Biochemist: A phenylalanine on a loop marks this site on our target, a MoaD/ThiS family protein from a Candidatus Bathyarchaeota archaeon.

The target sequence is: MKVKVKYFAIFREITNKRDEELELQEGATVKDLLKILSDKYGKKFKDLVFNGEIVSDRVLMLVDGVNIYSLNNLETKLNENSTFVILPPVGGGG

The starting nanobody is: DVQLQASGGGSVQAGGSLRLSCVASQNFSRSFLFGWYRQVPGSQRERVALILGTDTDLAGSVEGRFTISRDNAKNSIYLQMNNLKPEDSAVYYCRAWYRNDYWGQGTQVTVSS

Predicted complex (target, then binder):
């Protein structure tokens, strides 16, 4: 199945892309997608997304415009032509 | 709560231009994601454009014709639509991902062939 990943801010710098299309296995989850991206982009990507072995709750992830916290978090299933958006935590001055 | 007020719709002939505006009731941080969506009756809303700070993303069907921008001093997000086509006819909605998911009221765009 095809999934489009869209990058903003530091993720655009790390990947040198605004977006990319990935071919995933049917039934793939956000967790599976993050593993693929981590392998592809290495330590810089991993360090932004994870605190050790746990996904950082400061990174916002949208599946088809919906924050995965409102879905099934990392176990959220992706579908054919899903759009995944990943955003770094954005600093308000507080 | 945040309220979003979309405006600037209207009727235009194919090849024409319109500029949509979305004004927020509260000051938005540069760090929040905003977008424009559109909906034809009987269909789901489709993403047209996203903006985070100065980074933008446009749907393939409008790339090269539409531009999304923001004016933080006016708490406003804009969609400049050039070279409009009849298939661009829809109700356009602005959206913000803030603490919650917020939608503005729609503004109708009608493009005649």
């Amino acid at each position: 199945m095809k999934v489009k990943v869209k990058y903003f801010a530091i993720f655009r710098e790390i990947t040198n892309k605004r977006d990319e299309e990935l071919e995933l296995q049917e039934g793939a989850t956000v967790k599976d997608l993050l593993k693929i991206l981590s392998d592809k982009y290495g330590k810089k990507f991993k360090d932004l997304v994870f605190n050790g072995e746990i996904v950082s709750d400061r990174v916002l992830m949208l599946v088809d415009g919906v924050n995965i916290y409102s879905l099934n978090n990392l176990e959220t299933k992706l579908n054919e032509n899903s759009t995944f958006v990943i955003l770094p935590p954005v600093g308000g001055g507080g | 709560d945040v309220q979003l007020q979309a405006s600037g719709g209207g009727s235009v002939q194919a090849g024409g231009s319109l500029r949509l505006s979305c004004v927020a009731s509260q000051n938005f941080s540069r760090s929040f994601l905003f977008g424009w969506y559109r909906q034809v009756p009987g269909s789901q809303r489709e993403r047209v454009a996203l903006i985070l700070g100065t980074d933008t993303d446009l749907a393939g069907s409008v790339e090269g014709r539409f531009t999304i921008s923001r004016d933080n001093a006016k708490n406003s997000i804009y969609l400049q639509m050039n070279n409009l086509k009849p298939e661009d006819s829809a109700v356009y909605y602005c959206r913000a991902w803030y603490r919650n998911d917020y939608w503005g009221q729609g503004t109708q765009v009608t493009v005649s062939s």

How should I read the results?

Structural biologist: Every structure and change in binding here is predicted, not measured. Each design mutates the template, meaning the best nanobody so far. Numbering runs sequentially along each chain, not by an antibody scheme.

Biochemist: In CDR1, S31 rests against target V90. What does S31->N do?

Structural biologist: It is predicted to destabilize the complex. No reliable binding pose emerges, so contacts cannot tell us why.

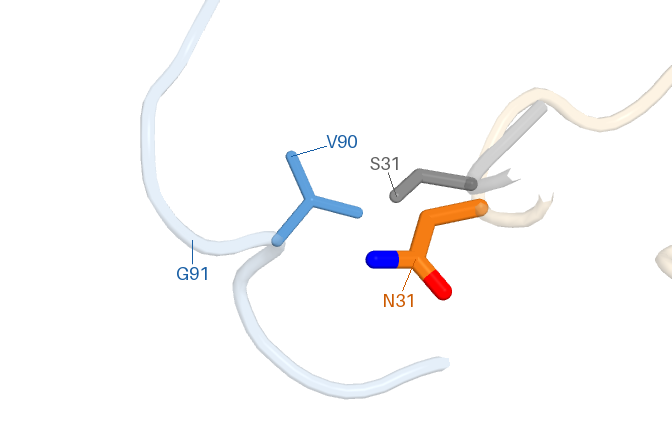
S31->N beside target V90 and G91, with the old side chain gray, the new one orange and target residues blue. Throughout, dashed lines are the polar contacts of just the one model drawn; the description keeps to bonds found in a majority of the models.

Biochemist: What about S31->F with T56->R? In CDR2, the T56 backbone hydrogen-bonds to target R12.

Structural biologist: The pair is predicted to destabilize the complex. The pose is uncertain, and either larger side chain might crowd the interface.

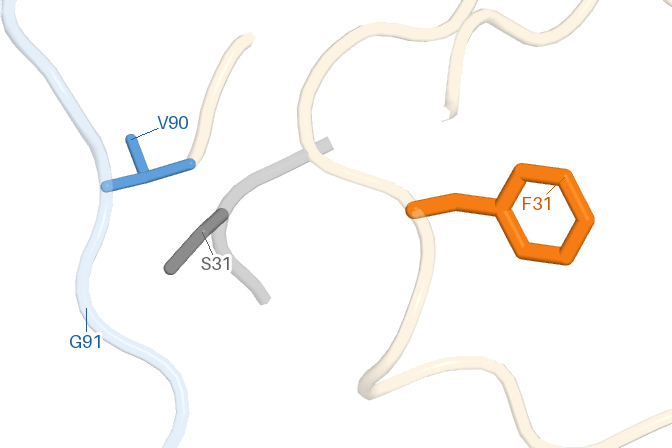
S31->F, overlaid on the template pose, near target V90 and G91.

Biochemist: D55 in CDR2 touches target F8, hydrogen-bonds to the A9 backbone and forms a salt bridge with R12. How does D55->H fare?

Structural biologist: The prediction is a less stable complex, with no dependable pose. Histidine lacks the negative charge that probably holds target R12.

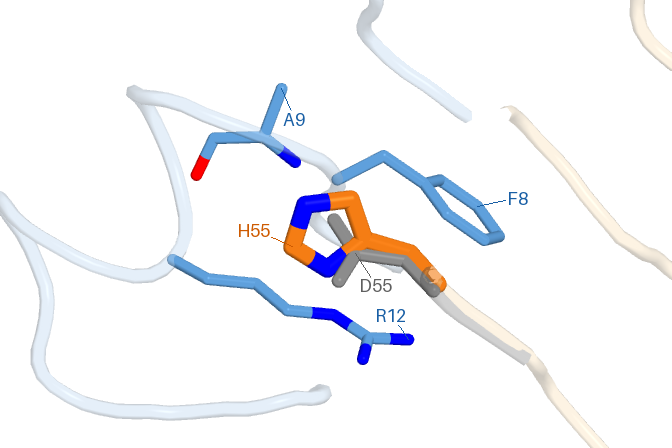
D55->H, overlaid on the template pose, with target F8, A9 and R12.

Biochemist: Take D57->Y with W97->Y. Binder D57 lies against target F8 and salt-bridges K6, while W97 in CDR3 contacts target L62 and hydrogen-bonds to the G65 backbone.

Structural biologist: Together they are predicted to destabilize the complex. Placement is unclear; losing the salt bridge may matter, but neither mutation is isolated.

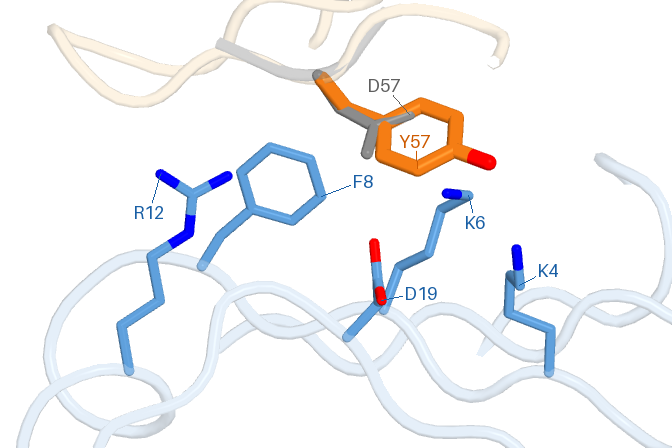
D57->Y, overlaid on the template pose, near target K6, F8 and D19.

Biochemist: And S31->N with D55->N, at the contacts with target V90 and R12?

Structural biologist: Destabilization is predicted, without a trustworthy pose. Asparagine keeps aspartate's shape but not its charge, though S31->N is already unfavorable alone.

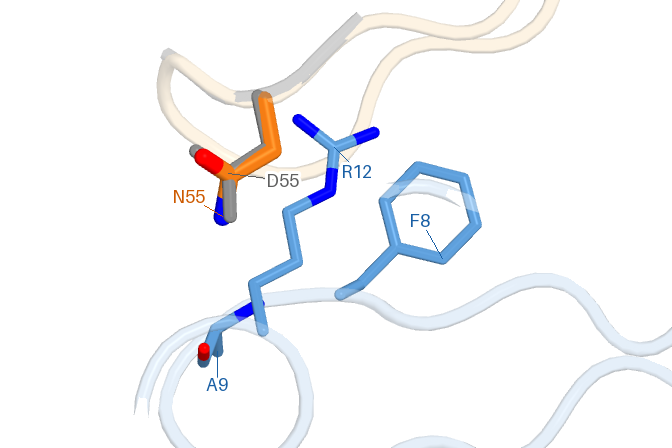
D55->N, overlaid on the template pose, with target F8, A9 and R12.

Biochemist: Suppose those same positions get S31->N and D55->W.

Structural biologist: That is also predicted to destabilize the complex. The contacts are unresolved, but tryptophan is bulky and cannot form a salt bridge, which may add to the cost of S31->N.

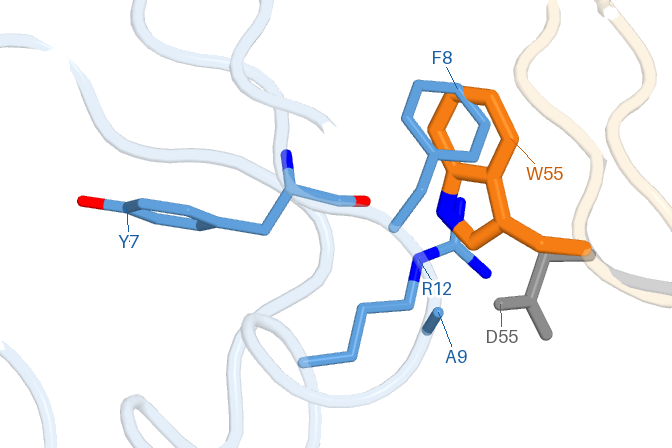
D55->W, overlaid on the template pose, among target Y7, F8, A9 and R12.

Biochemist: L33 in CDR1 meets target L87. What happens with L33->F plus D55->V?

Structural biologist: The complex is predicted to be destabilized, and its geometry is uncertain. Crowding at target L87 or loss of the charge facing R12 could be responsible.

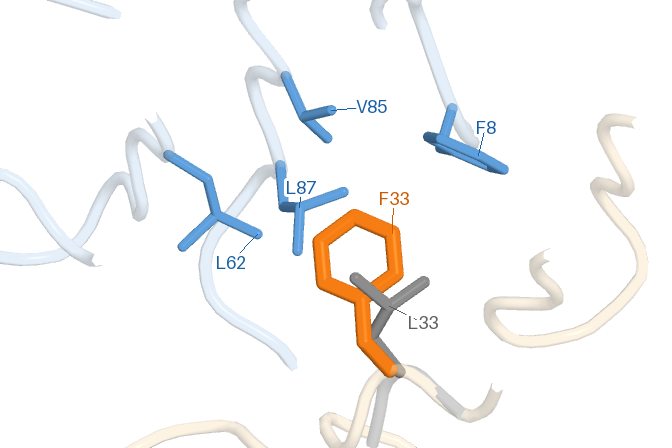
L33->F, overlaid on the template pose, near target F8, L62, V85 and L87.

Biochemist: How about L52->P with T56->N? L52 in CDR2 leans on target F8, and T56 has that backbone bond to target R12.

Structural biologist: These are predicted to destabilize the complex, leaving no clear pose. Proline restricts the backbone and might distort CDR2, although its effect is not separable.

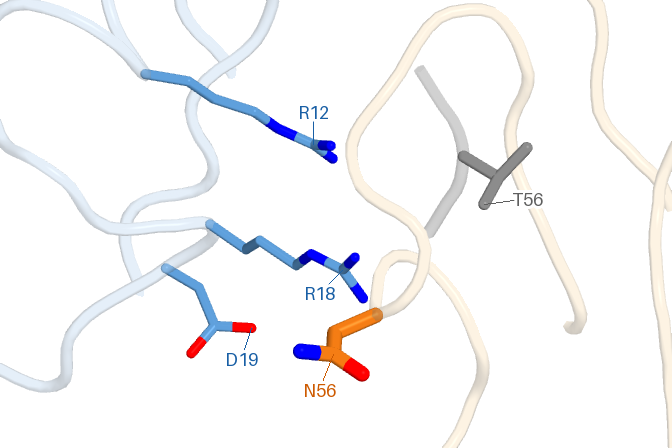
T56->N, overlaid on the template pose, near target R12, R18 and D19.

Biochemist: Binder L52 and D57 both touch target F8. What of L52->V with D57->N?

Structural biologist: Predicted stability falls, and the nanobody cannot be placed reliably. Valine may reach the ring less well, while asparagine gives up the charge paired with target K6.

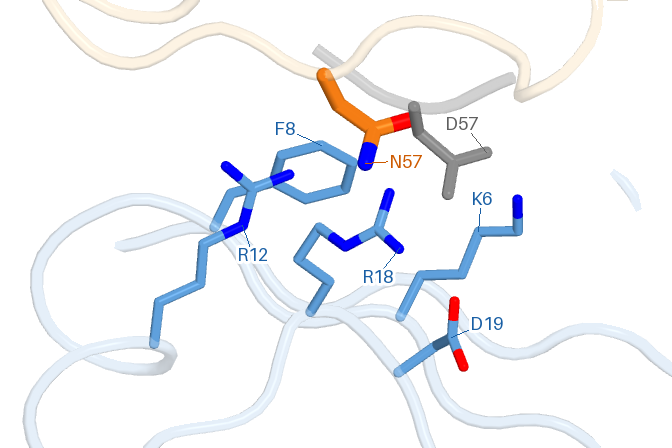
D57->N with target K6, F8, R12 and D19.

Biochemist: D55->Y and T56->E change neighbors that both engage target R12. What follows?

Structural biologist: They are predicted to destabilize the complex, so the starting nanobody remains the template. No firm pose emerges, but an acid next door apparently cannot stand in for D55 here.

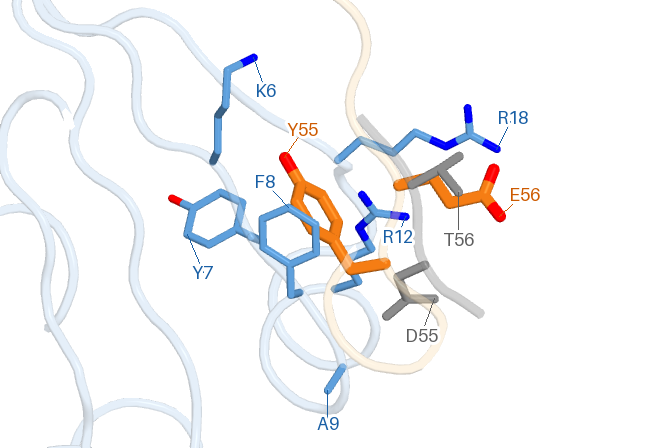
D55->Y and T56->E, overlaid on the template pose, near target F8, A9 and R12.

Biochemist: What does L52->F do at the contact with target F8?

Structural biologist: It is predicted to stabilize the complex greatly, and this design becomes the template. F52 keeps target F8 and also reaches A9, L87 and P88. The broad aromatic ring probably fills a hydrophobic patch that leucine only partly covers. The smaller proline and valine fit that reading, though each comes with another mutation.

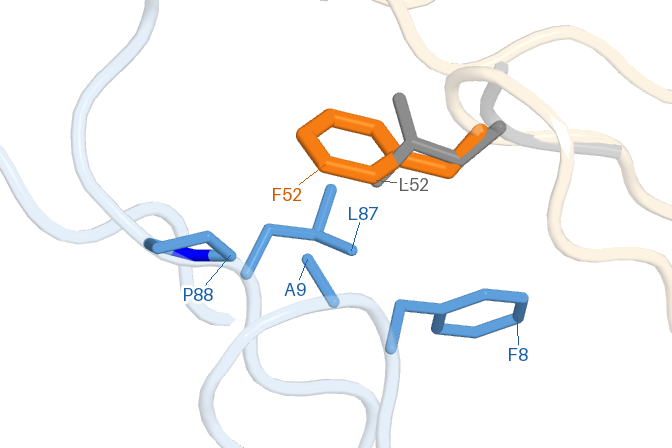
L52->F among target F8, A9, L87 and P88.

Biochemist: Consider G53->L with W97->V. G53 has no steady target contact, while W97 lies against target L62 and G65, bonding to the latter's backbone.

Structural biologist: The pair is predicted to stabilize the complex, and both join the template. L53 only grazes target A9 and V90; V97 keeps target L62 but loses G65. Elsewhere, F52 gains target V90, and binder Y98 gains a backbone hydrogen bond to target N67. The loops may settle more closely, but neither mutation can take the credit alone.

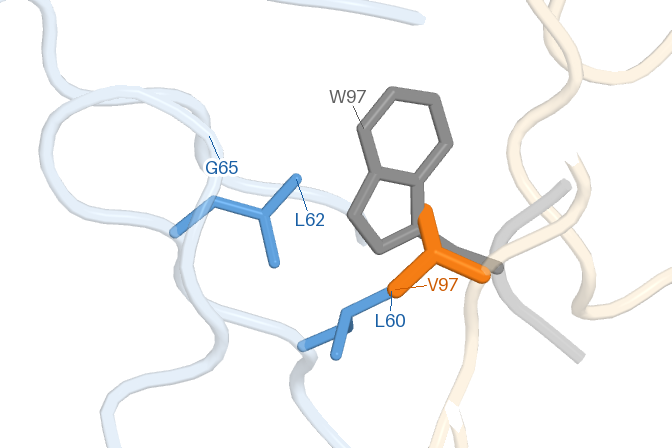
W97->V beside target L60, L62 and G65.

Biochemist: And F28->I with S29->P in CDR1? Neither old residue steadily touches the target.

Structural biologist: Stabilization of the complex is predicted, and both are carried forward. The new residues make no steady contact either, but binder S31 now packs against target V90, and framework R47 against target K6. The effect is presumably indirect, perhaps through the shape or stiffness of CDR1.

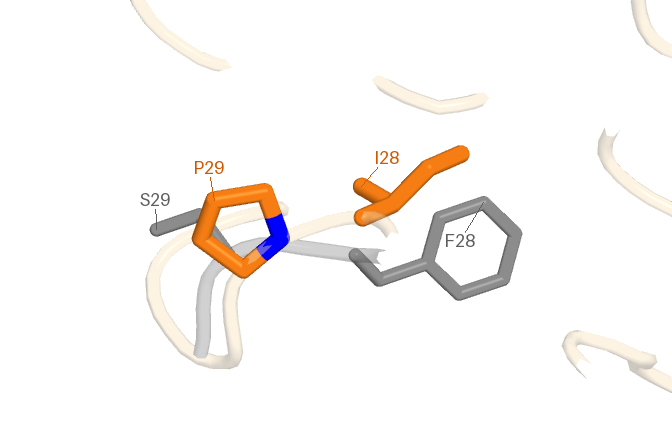
F28->I and S29->P, with no target residue close enough to draw.

Biochemist: On this template, what do L33->V and D55->Y do? L33 still meets target L87, and D55 target A9 and R12.

Structural biologist: They are predicted to destabilize the complex severely, with no credible pose. Every design replacing D55 fares worse, suggesting its charge matters, though shortening L33 may contribute.

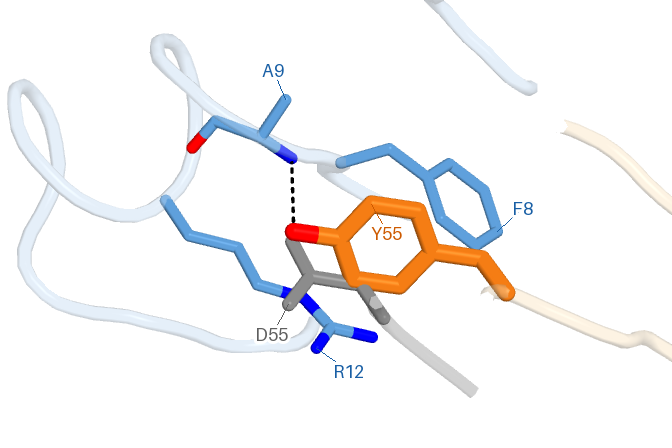
D55->Y with target F8, A9 and R12.

Biochemist: What about D57->K with R99->S? Binder D57 pairs with target K6, and binder R99 only brushes the target's own D57, R58 and N67.

Structural biologist: A large destabilization is predicted. The pose is unreliable, but lysine would plausibly repel target K6, despite removing the like-charge pairing with target D19. The share of R99->S is unknown.

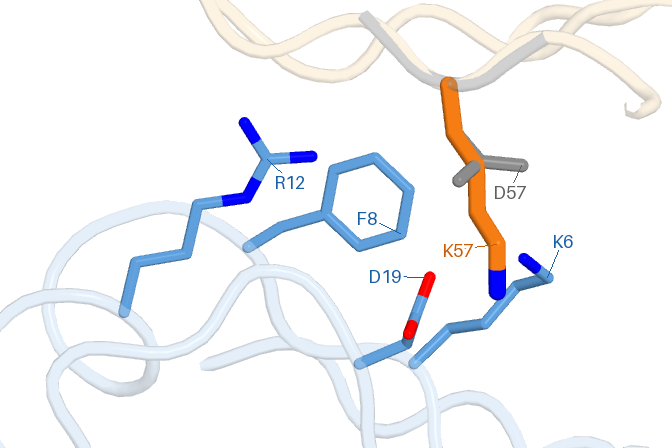
D57->K, overlaid on the template pose, near target K6, F8, R12 and D19.

Biochemist: How does L33->T fare, opposite target L87?

Structural biologist: It is predicted to destabilize the complex strongly. T33 still touches target L87, and binder R99 even gains a salt bridge with target D57, so the contacts alone do not explain it. A smaller, polar side chain probably covers this hydrophobic surface poorly. The designs with valine or phenylalanine here are also consistent with a preference for leucine.

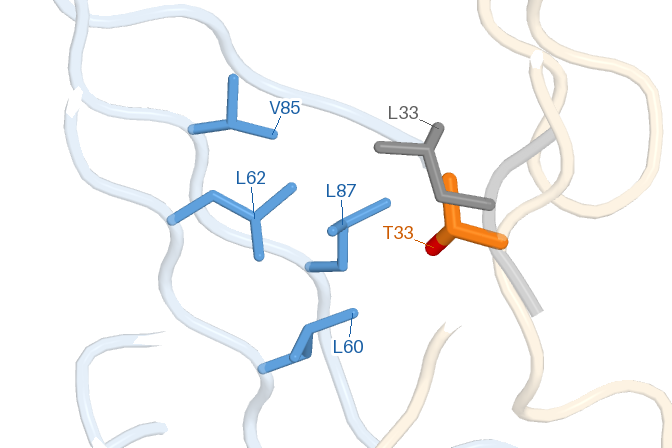
L33->T facing target L60, L62, V85 and L87.

Biochemist: And D55->G with Y98->D? D55 holds target A9 and R12, while Y98 rests on target L60 and bonds through its backbone to N67.

Structural biologist: The complex is predicted to be far less stable, and no convincing pose appears. Glycine removes the salt bridge and aspartate offers a charge to hydrophobic target L60; either could hurt.

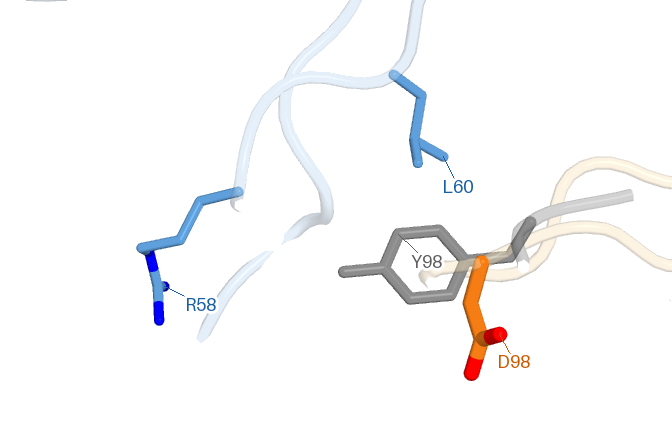
Y98->D near target R58 and L60.

Biochemist: Which design is best overall?

Structural biologist: The one carrying F28->I, S29->P, L52->F, G53->L and W97->V. It is predicted to form a far more stable complex than the starting nanobody, with a confidently modelled interface.

Its sequence is: DVQLQASGGGSVQAGGSLRLSCVASQNIPRSFLFGWYRQVPGSQRERVALIFLTDTDLAGSVEGRFTISRDNAKNSIYLQMNNLKPEDSAVYYCRAVYRNDYWGQGTQVTVSS

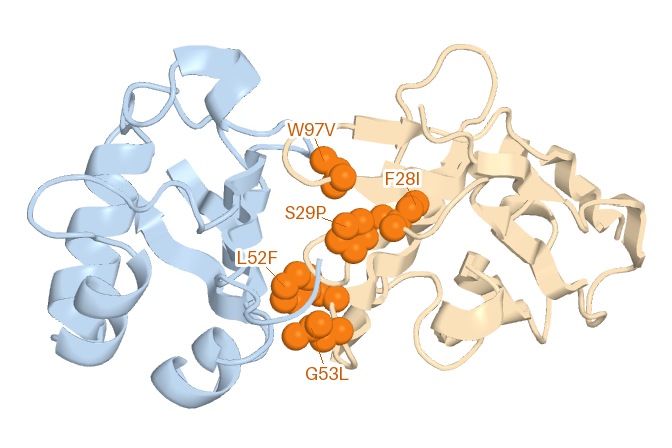
The whole final complex, with the target pale blue, the binder pale orange and side chains that differ from the start as orange spheres.

Biochemist: So what does this target want from a binder?

Structural biologist: The predictions favor a hydrophobic center flanked by acids. An aromatic F52 covers target F8, A9, L87, P88 and V90, supported by binder L50 on target F8 and binder L33 on target L87. Binder D55 and D57 pair with target R12 and K6 respectively, and the binder's T56 backbone also holds R12.

Around that center, binder R30, S31 and L53 meet target V90. In CDR3, R95 bonds to the target's G65 backbone, and Y98 engages target L60 and N67. The binder's L53 with V97, and I28 with P29, are favored as pairs, with their individual roles unresolved.

The predictions argue against a small polar residue at binder position 33, asparagine at 31 and loss of the acid at 55. More tentatively, since the evidence comes from paired mutations, they disfavor shrinking position 52, replacing T56 or Y98, and neutralizing or reversing the charge at 57.